# Editing a nanobody against a Caballeronia methyltransferase

The target is a class I SAM-dependent methyltransferase from Caballeronia.

Target sequence, possibly a single domain: MSWTAGYNNSVAYTTGFYQEQSPTYLNACLVMQRVAPPSIEKFTYCELGFGQGLTSLILAATHPQGDFYACDFNPVHVLAAASIRDEAKLSNLTLPENSFGELAQGKVELPMFDYITMHGIISWISDETRAQIVQFLKRYLKPGGVVQVSYNAMPGLAQVLPLRRSRRGYA

Starting nanobody, numbered sequentially along the chain: QVQLQESGGGLVQAGGSLRLSCAVSGITDDIAVEYWYRQAPGKQRELVAIIFKKGVTLYADSAKGRFTISRDNTKNTVYLQMDNLKPEDTAVYYCNAIRGGVFYWGQGTQVTVSS

Every structure and every change in binding here comes from prediction, not measurement.

## The CDR1 and CDR3 loops

What does A32D do in the binder's CDR1? It is predicted to weaken binding, so the starting design remains the incumbent, the best design so far. Binder A32 rests against target T62, whereas the aspartate variant cannot be placed on the target with confidence. A plausible reason is that a carboxylate is costly to strip of water in a spot that suits a methyl group.

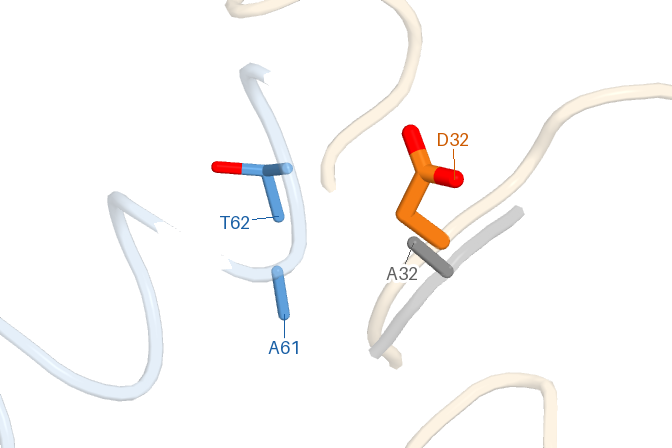
Binder edit A32D is shown with the old side chain in gray, the new one in orange, and target A61 and T62 in blue. Only one of the repeated predictions is pictured each time, with dashes for its possible hydrogen bonds; the discussion ignores those that don't recur across predictions.

How does G101S fare in CDR3? It comes out about level in the prediction and is not kept. Binder G101 hydrogen-bonds to target T24 through its backbone, while serine lies against T24 and bonds to both it and target H63. The binder also shifts, and its F103 loses touch with target S22, which may offset the added polar contact.

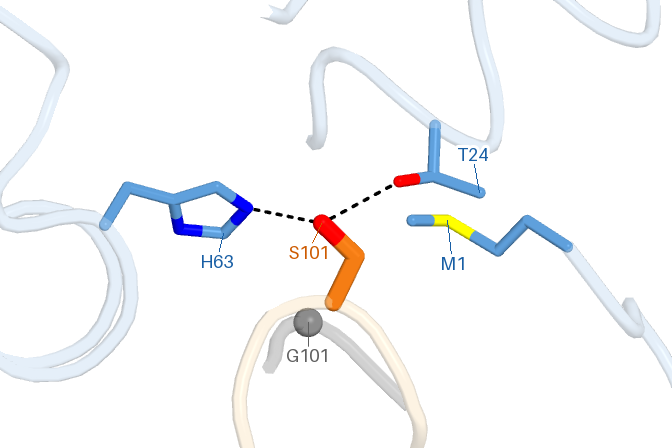
G101S appears near target M1, T24 and H63, with the old binder laid onto the new pose.

## CDR2 and the end of CDR3

What happens with L58W+F103Y, which enlarges a side chain in each of CDR2 and CDR3? The pair underperforms in silico, and the incumbent stands. Beforehand, binder L58 touches target I84, and binder F103 lies against target F17, Q19 and S22. The variant has no reliable pose, so its contacts cannot explain the loss, and neither edit can be blamed alone.

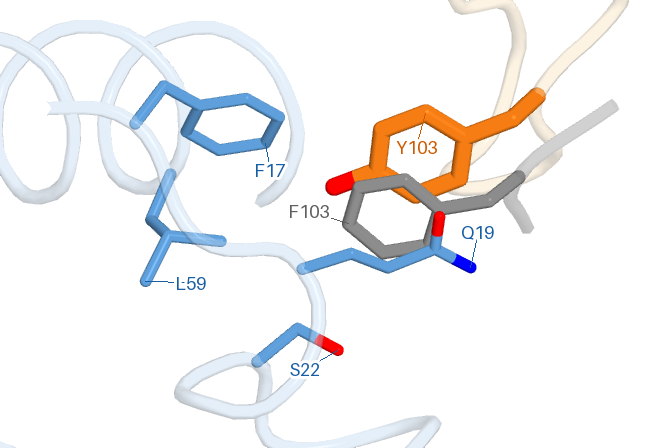
The F103Y edit is drawn among target F17, Q19, S22 and L59.

And if the pair is V56A+L58W, both in CDR2? The modelled interface improves, and this design becomes the incumbent. Binder A56 keeps the valine's contacts with target E87 and A88. The tryptophan trades the leucine's contact with target I84 for T15 and L54, and hydrogen-bonds to target Q52. The pose shifts, bringing binder F52 and K54 against target A88 and taking binder F103 away from target S22. The smaller residue at 56 may let the loop settle around the large indole, although this step does not separate the edits.

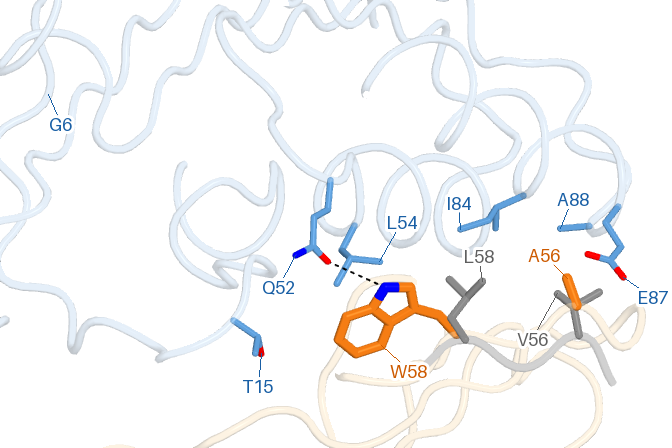
V56A+L58W is shown with target T15, Q52, L54, I84, E87 and A88.

What follows from W58L+F103R, which restores the CDR2 leucine and puts a charge in CDR3? It is predicted to be severely damaging and is dropped. In the incumbent, binder W58 meets target T15, Q52 and L54, while binder F103 meets target F17 and Q19. No trustworthy placement emerges for the variant. Removing aromatic rings from both loops probably costs too much packing, but each edit's share is unknown.

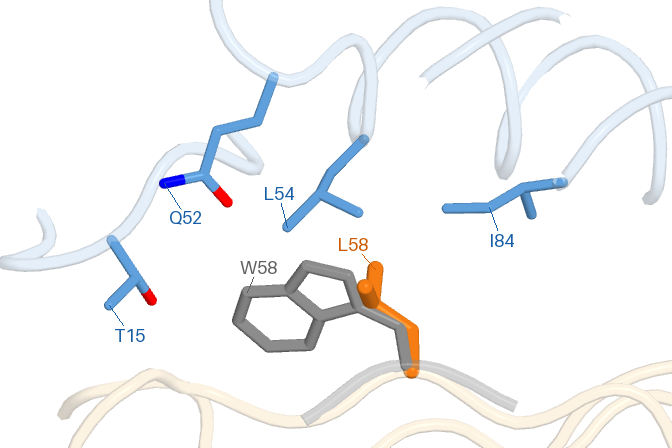
W58L is seen beside target T15, Q52, L54 and I84, with the variant laid onto the earlier design's pose.

What does F103S do by itself? It comes out behind in the prediction, so the phenylalanine stays. The ring of binder F103 lies against target F17 and Q19, and with serine the pose becomes uncertain. Because this edit is isolated, it suggests that this patch of the target favors a broad side chain over a short polar one.

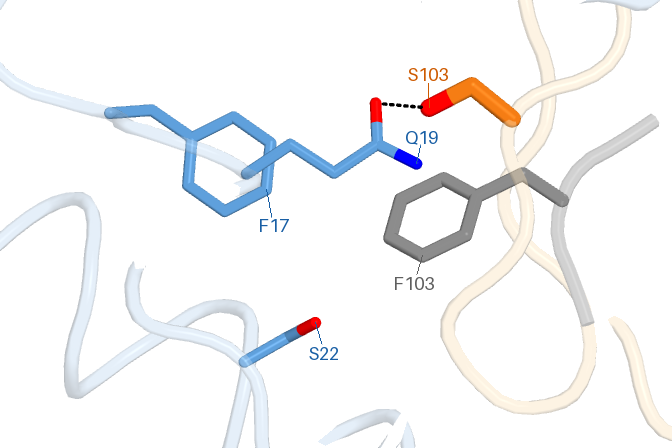
F103S is shown next to target F17, Q19 and S22.

How does the design respond to F52A in CDR2? The modelled interface deteriorates sharply, and the edit is discarded. Binder F52 nestles among target L57, I58, A61, I84 and A88, all nonpolar residues on helices. The alanine variant cannot be positioned reliably. A methyl group covers little of the surface that a phenyl ring does, so F52 is likely a hydrophobic anchor.

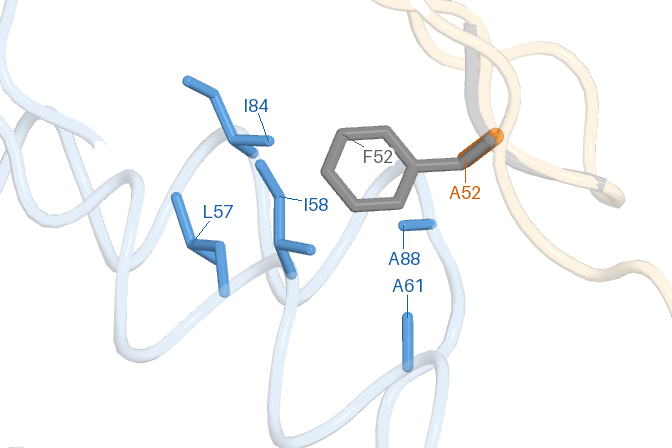
F52A faces target L57, I58, A61, I84 and A88, with the variant laid onto the earlier design's pose.

## CDR3 and the end of CDR1

What comes of combining G101S+F103Y in CDR3? The pair is predicted to strengthen binding greatly, and both edits enter the incumbent. Binder G101 only grazes target T24, T62 and H63 at this stage, whereas serine sits against T24 and hydrogen-bonds to T24 and H63. Tyrosine preserves the ring's contacts with target F17 and Q19. Elsewhere, binder K54 reaches target K89, and binder V33 leaves target T62.

The new hydrogen bonds are a tempting explanation, but G101S makes the same bonds in the starting design without a gain, and F103Y belongs to an earlier losing pair. The benefit may depend on the combination or on the remodelled CDR2.

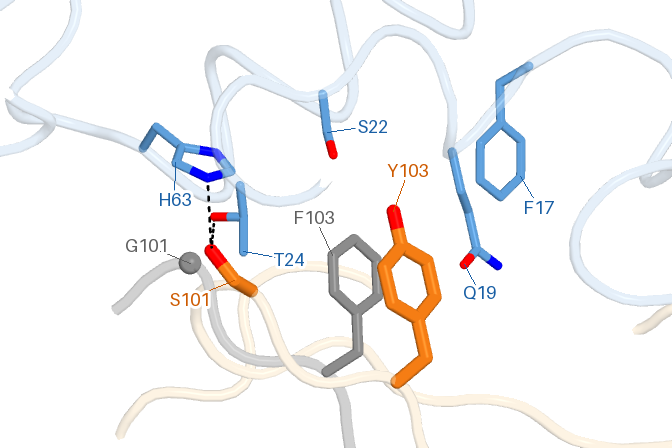
G101S+F103Y is drawn with target F17, Q19, S22, T24 and H63.

Where does Y35I, at the end of CDR1, leave the design? It outperforms the incumbent in silico and takes its place. Binder Y35 leans on target F17, while isoleucine merely brushes target I58, and binder V33 regains its contact with target T62. The direct contacts of position 35 do not explain the gain. Perhaps a smaller nonpolar side chain lets its neighbors fit more closely.

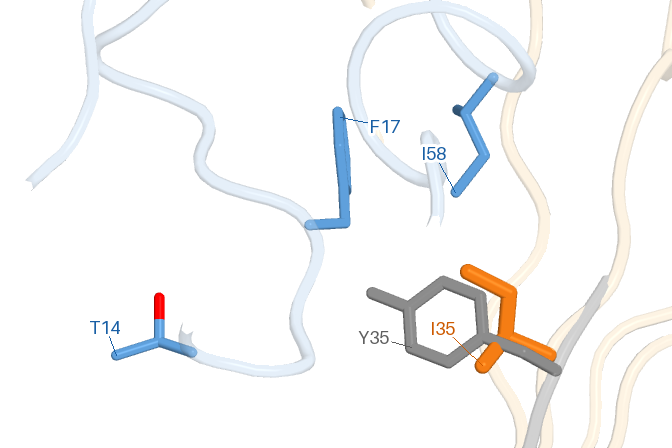
Y35I is shown near target T14, F17 and I58.

## CDR2 against the target's helices

What is the effect of I50W in CDR2? It falls far behind in the prediction, and isoleucine is retained. Binder I50 touches target L54, and tryptophan extends that reach to target L57 and I84. However, binder V33 loses target I58 and T62, and binder F52 loses target I84. The indole seems to make its own contacts by crowding its neighbors out of theirs.

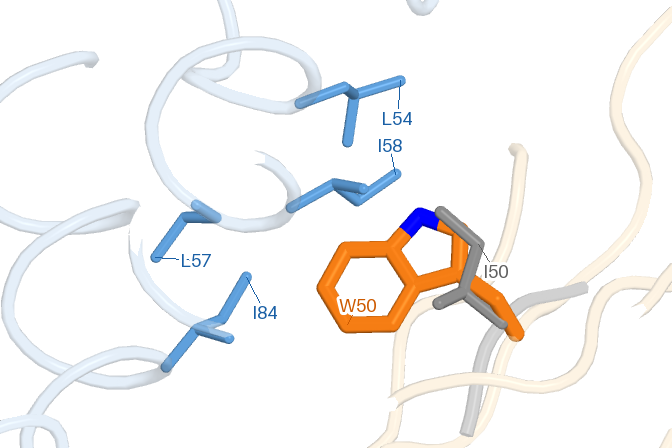
I50W is drawn among target L54, L57, I58 and I84.

Does K54R, also in CDR2, make a difference? It is predicted to be tolerated, with about the same result, so the lysine stays. Binder K54 lies along target A88 and K89, while arginine touches only A88. Both side chains are long, flexible and positively charged, which may be why the exchange matters little.

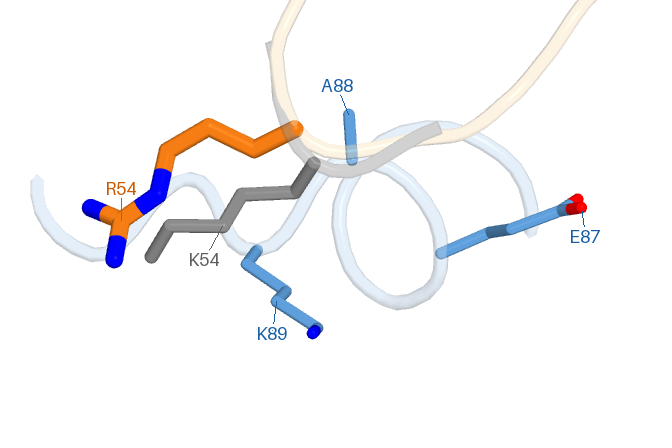
K54R appears beside target E87, A88 and K89.

What about F52H+Y103F, which changes a ring in each of CDR2 and CDR3? This step is predicted to weaken binding greatly and is rejected. Binder F52 occupies the patch formed by target L57, I58, A61, I84 and A88, and binder Y103 meets target F17 and Q19. The variant yields no dependable pose. A smaller, more polar imidazole would suit that greasy patch poorly, in keeping with F52A, though Y103F may also contribute.

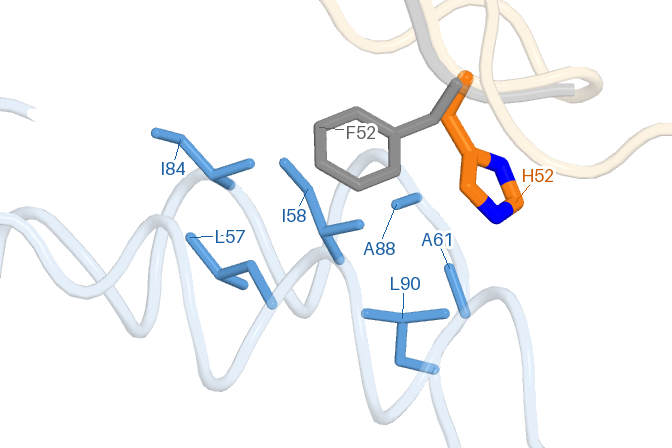
F52H is shown with target L57, I58, A61, I84, A88 and L90, the variant laid onto the earlier design's pose.

What happens when A56V+W58L returns CDR2 to its starting sequence? The reversal underperforms in silico, so A56 and W58 are carried on. Either residue at binder position 56 touches target E87 and A88. Binder W58 now rests on target L54 and I84, while leucine reaches only I84. As the pose shifts, binder F52 loses target I84 and A88, and binder K54 loses target K89. The incumbent's pair appears to help seat the whole loop, even without the earlier hydrogen bond to target Q52.

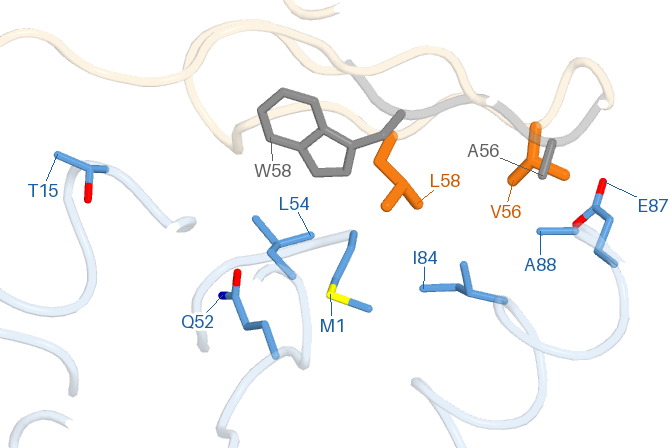
A56V+W58L is drawn with target T15, Q52, L54, I84, E87 and A88.

## Around the tips of CDR3 and CDR2

How does I98H+G100S play out in CDR3? The modelled interface is about as good as before, and the incumbent is unchanged. Binder I98 touches target T62, whereas histidine meets target F17 and I58 instead. Binder position 100 only skims target T62 and H63, as either glycine or serine. This looks like an even trade of packing at 98, beside a position with little stake in the interface.

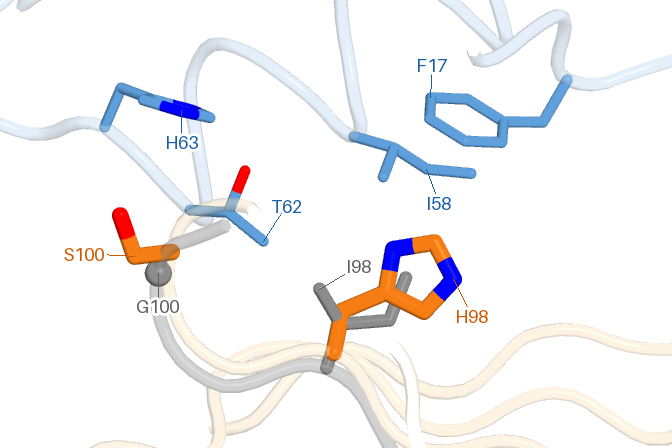
I98H+G100S is shown near target F17, I58, T62 and H63.

What results from K54F+S101A, which puts nonpolar side chains in CDR2 and CDR3? The pair performs about the same as the incumbent in silico and is not adopted. Phenylalanine keeps the lysine's contacts with target A88 and K89. Alanine still touches target T24 but lacks the serine's hydrogen bonds to T24 and H63. Those bonds may therefore be dispensable, unless a gain at binder position 54 masks their loss.

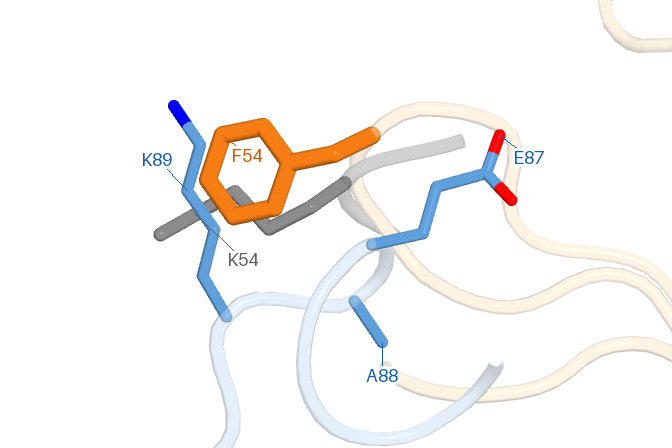
The K54F edit appears beside target E87, A88 and K89.

And what if S101G+Y103F restores the starting CDR3? It comes out behind in the prediction, so S101 and Y103 remain. Glycine gives up the serine's packing on target T24 and its hydrogen bonds, keeping only a faint touch on target T62 and H63. Phenylalanine meets target F17 and Q19 just as tyrosine does. The visible change is at binder position 101, but this step supports only the value of the pair.

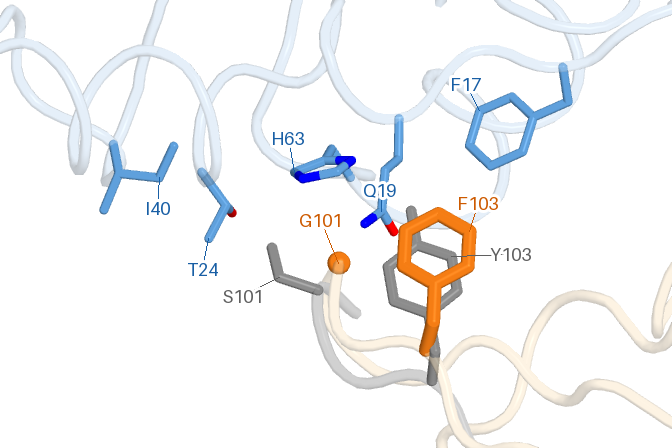
S101G+Y103F is drawn with target F17, Q19, T24, I40 and H63.

## The interface as a whole

The best design carries Y35I+V56A+L58W+G101S+F103Y. It comes out far ahead of the starting nanobody in the prediction, and its interface is modelled with confidence.

Final sequence: QVQLQESGGGLVQAGGSLRLSCAVSGITDDIAVEIWYRQAPGKQRELVAIIFKKGATWYADSAKGRFTISRDNTKNTVYLQMDNLKPEDTAVYYCNAIRGSVYYWGQGTQVTVSS

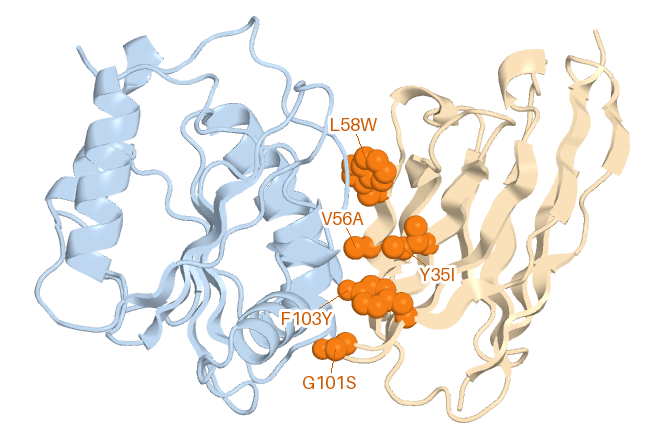
The whole final complex shows the target in pale blue and the binder in pale orange, with side chains that differ from the start as orange spheres.

The predictions favor a hydrophobic CDR2 fitted against the target's helices. Its center is binder F52, a nonpolar ring on target L57, I58, A61, I84 and A88. Around it they favor a moderately sized I50 on target L54, and a small A56 paired with a large W58 that spans target L54 and I84. In CDR1, the small nonpolar A32 and V33 cover target I58, A61 and T62, and isoleucine is preferred to tyrosine at binder position 35.

In CDR3, the predictions favor an aromatic ring at 103 against target F17 and Q19, together with a small side chain at 101 against target T24. Tyrosine with serine is the best supported pairing. Binder positions 54, 98 and 100 accept the replacements tried, without a gain.

The changes to avoid, on these predictions, are aspartate at binder position 32, tryptophan at 50, a small or probably a polar residue at 52, and loss of the ring at 103. Edits also need judging in context: L58W+F103Y falls behind on the starting nanobody, yet both belong to the best design once A56 and S101 accompany them.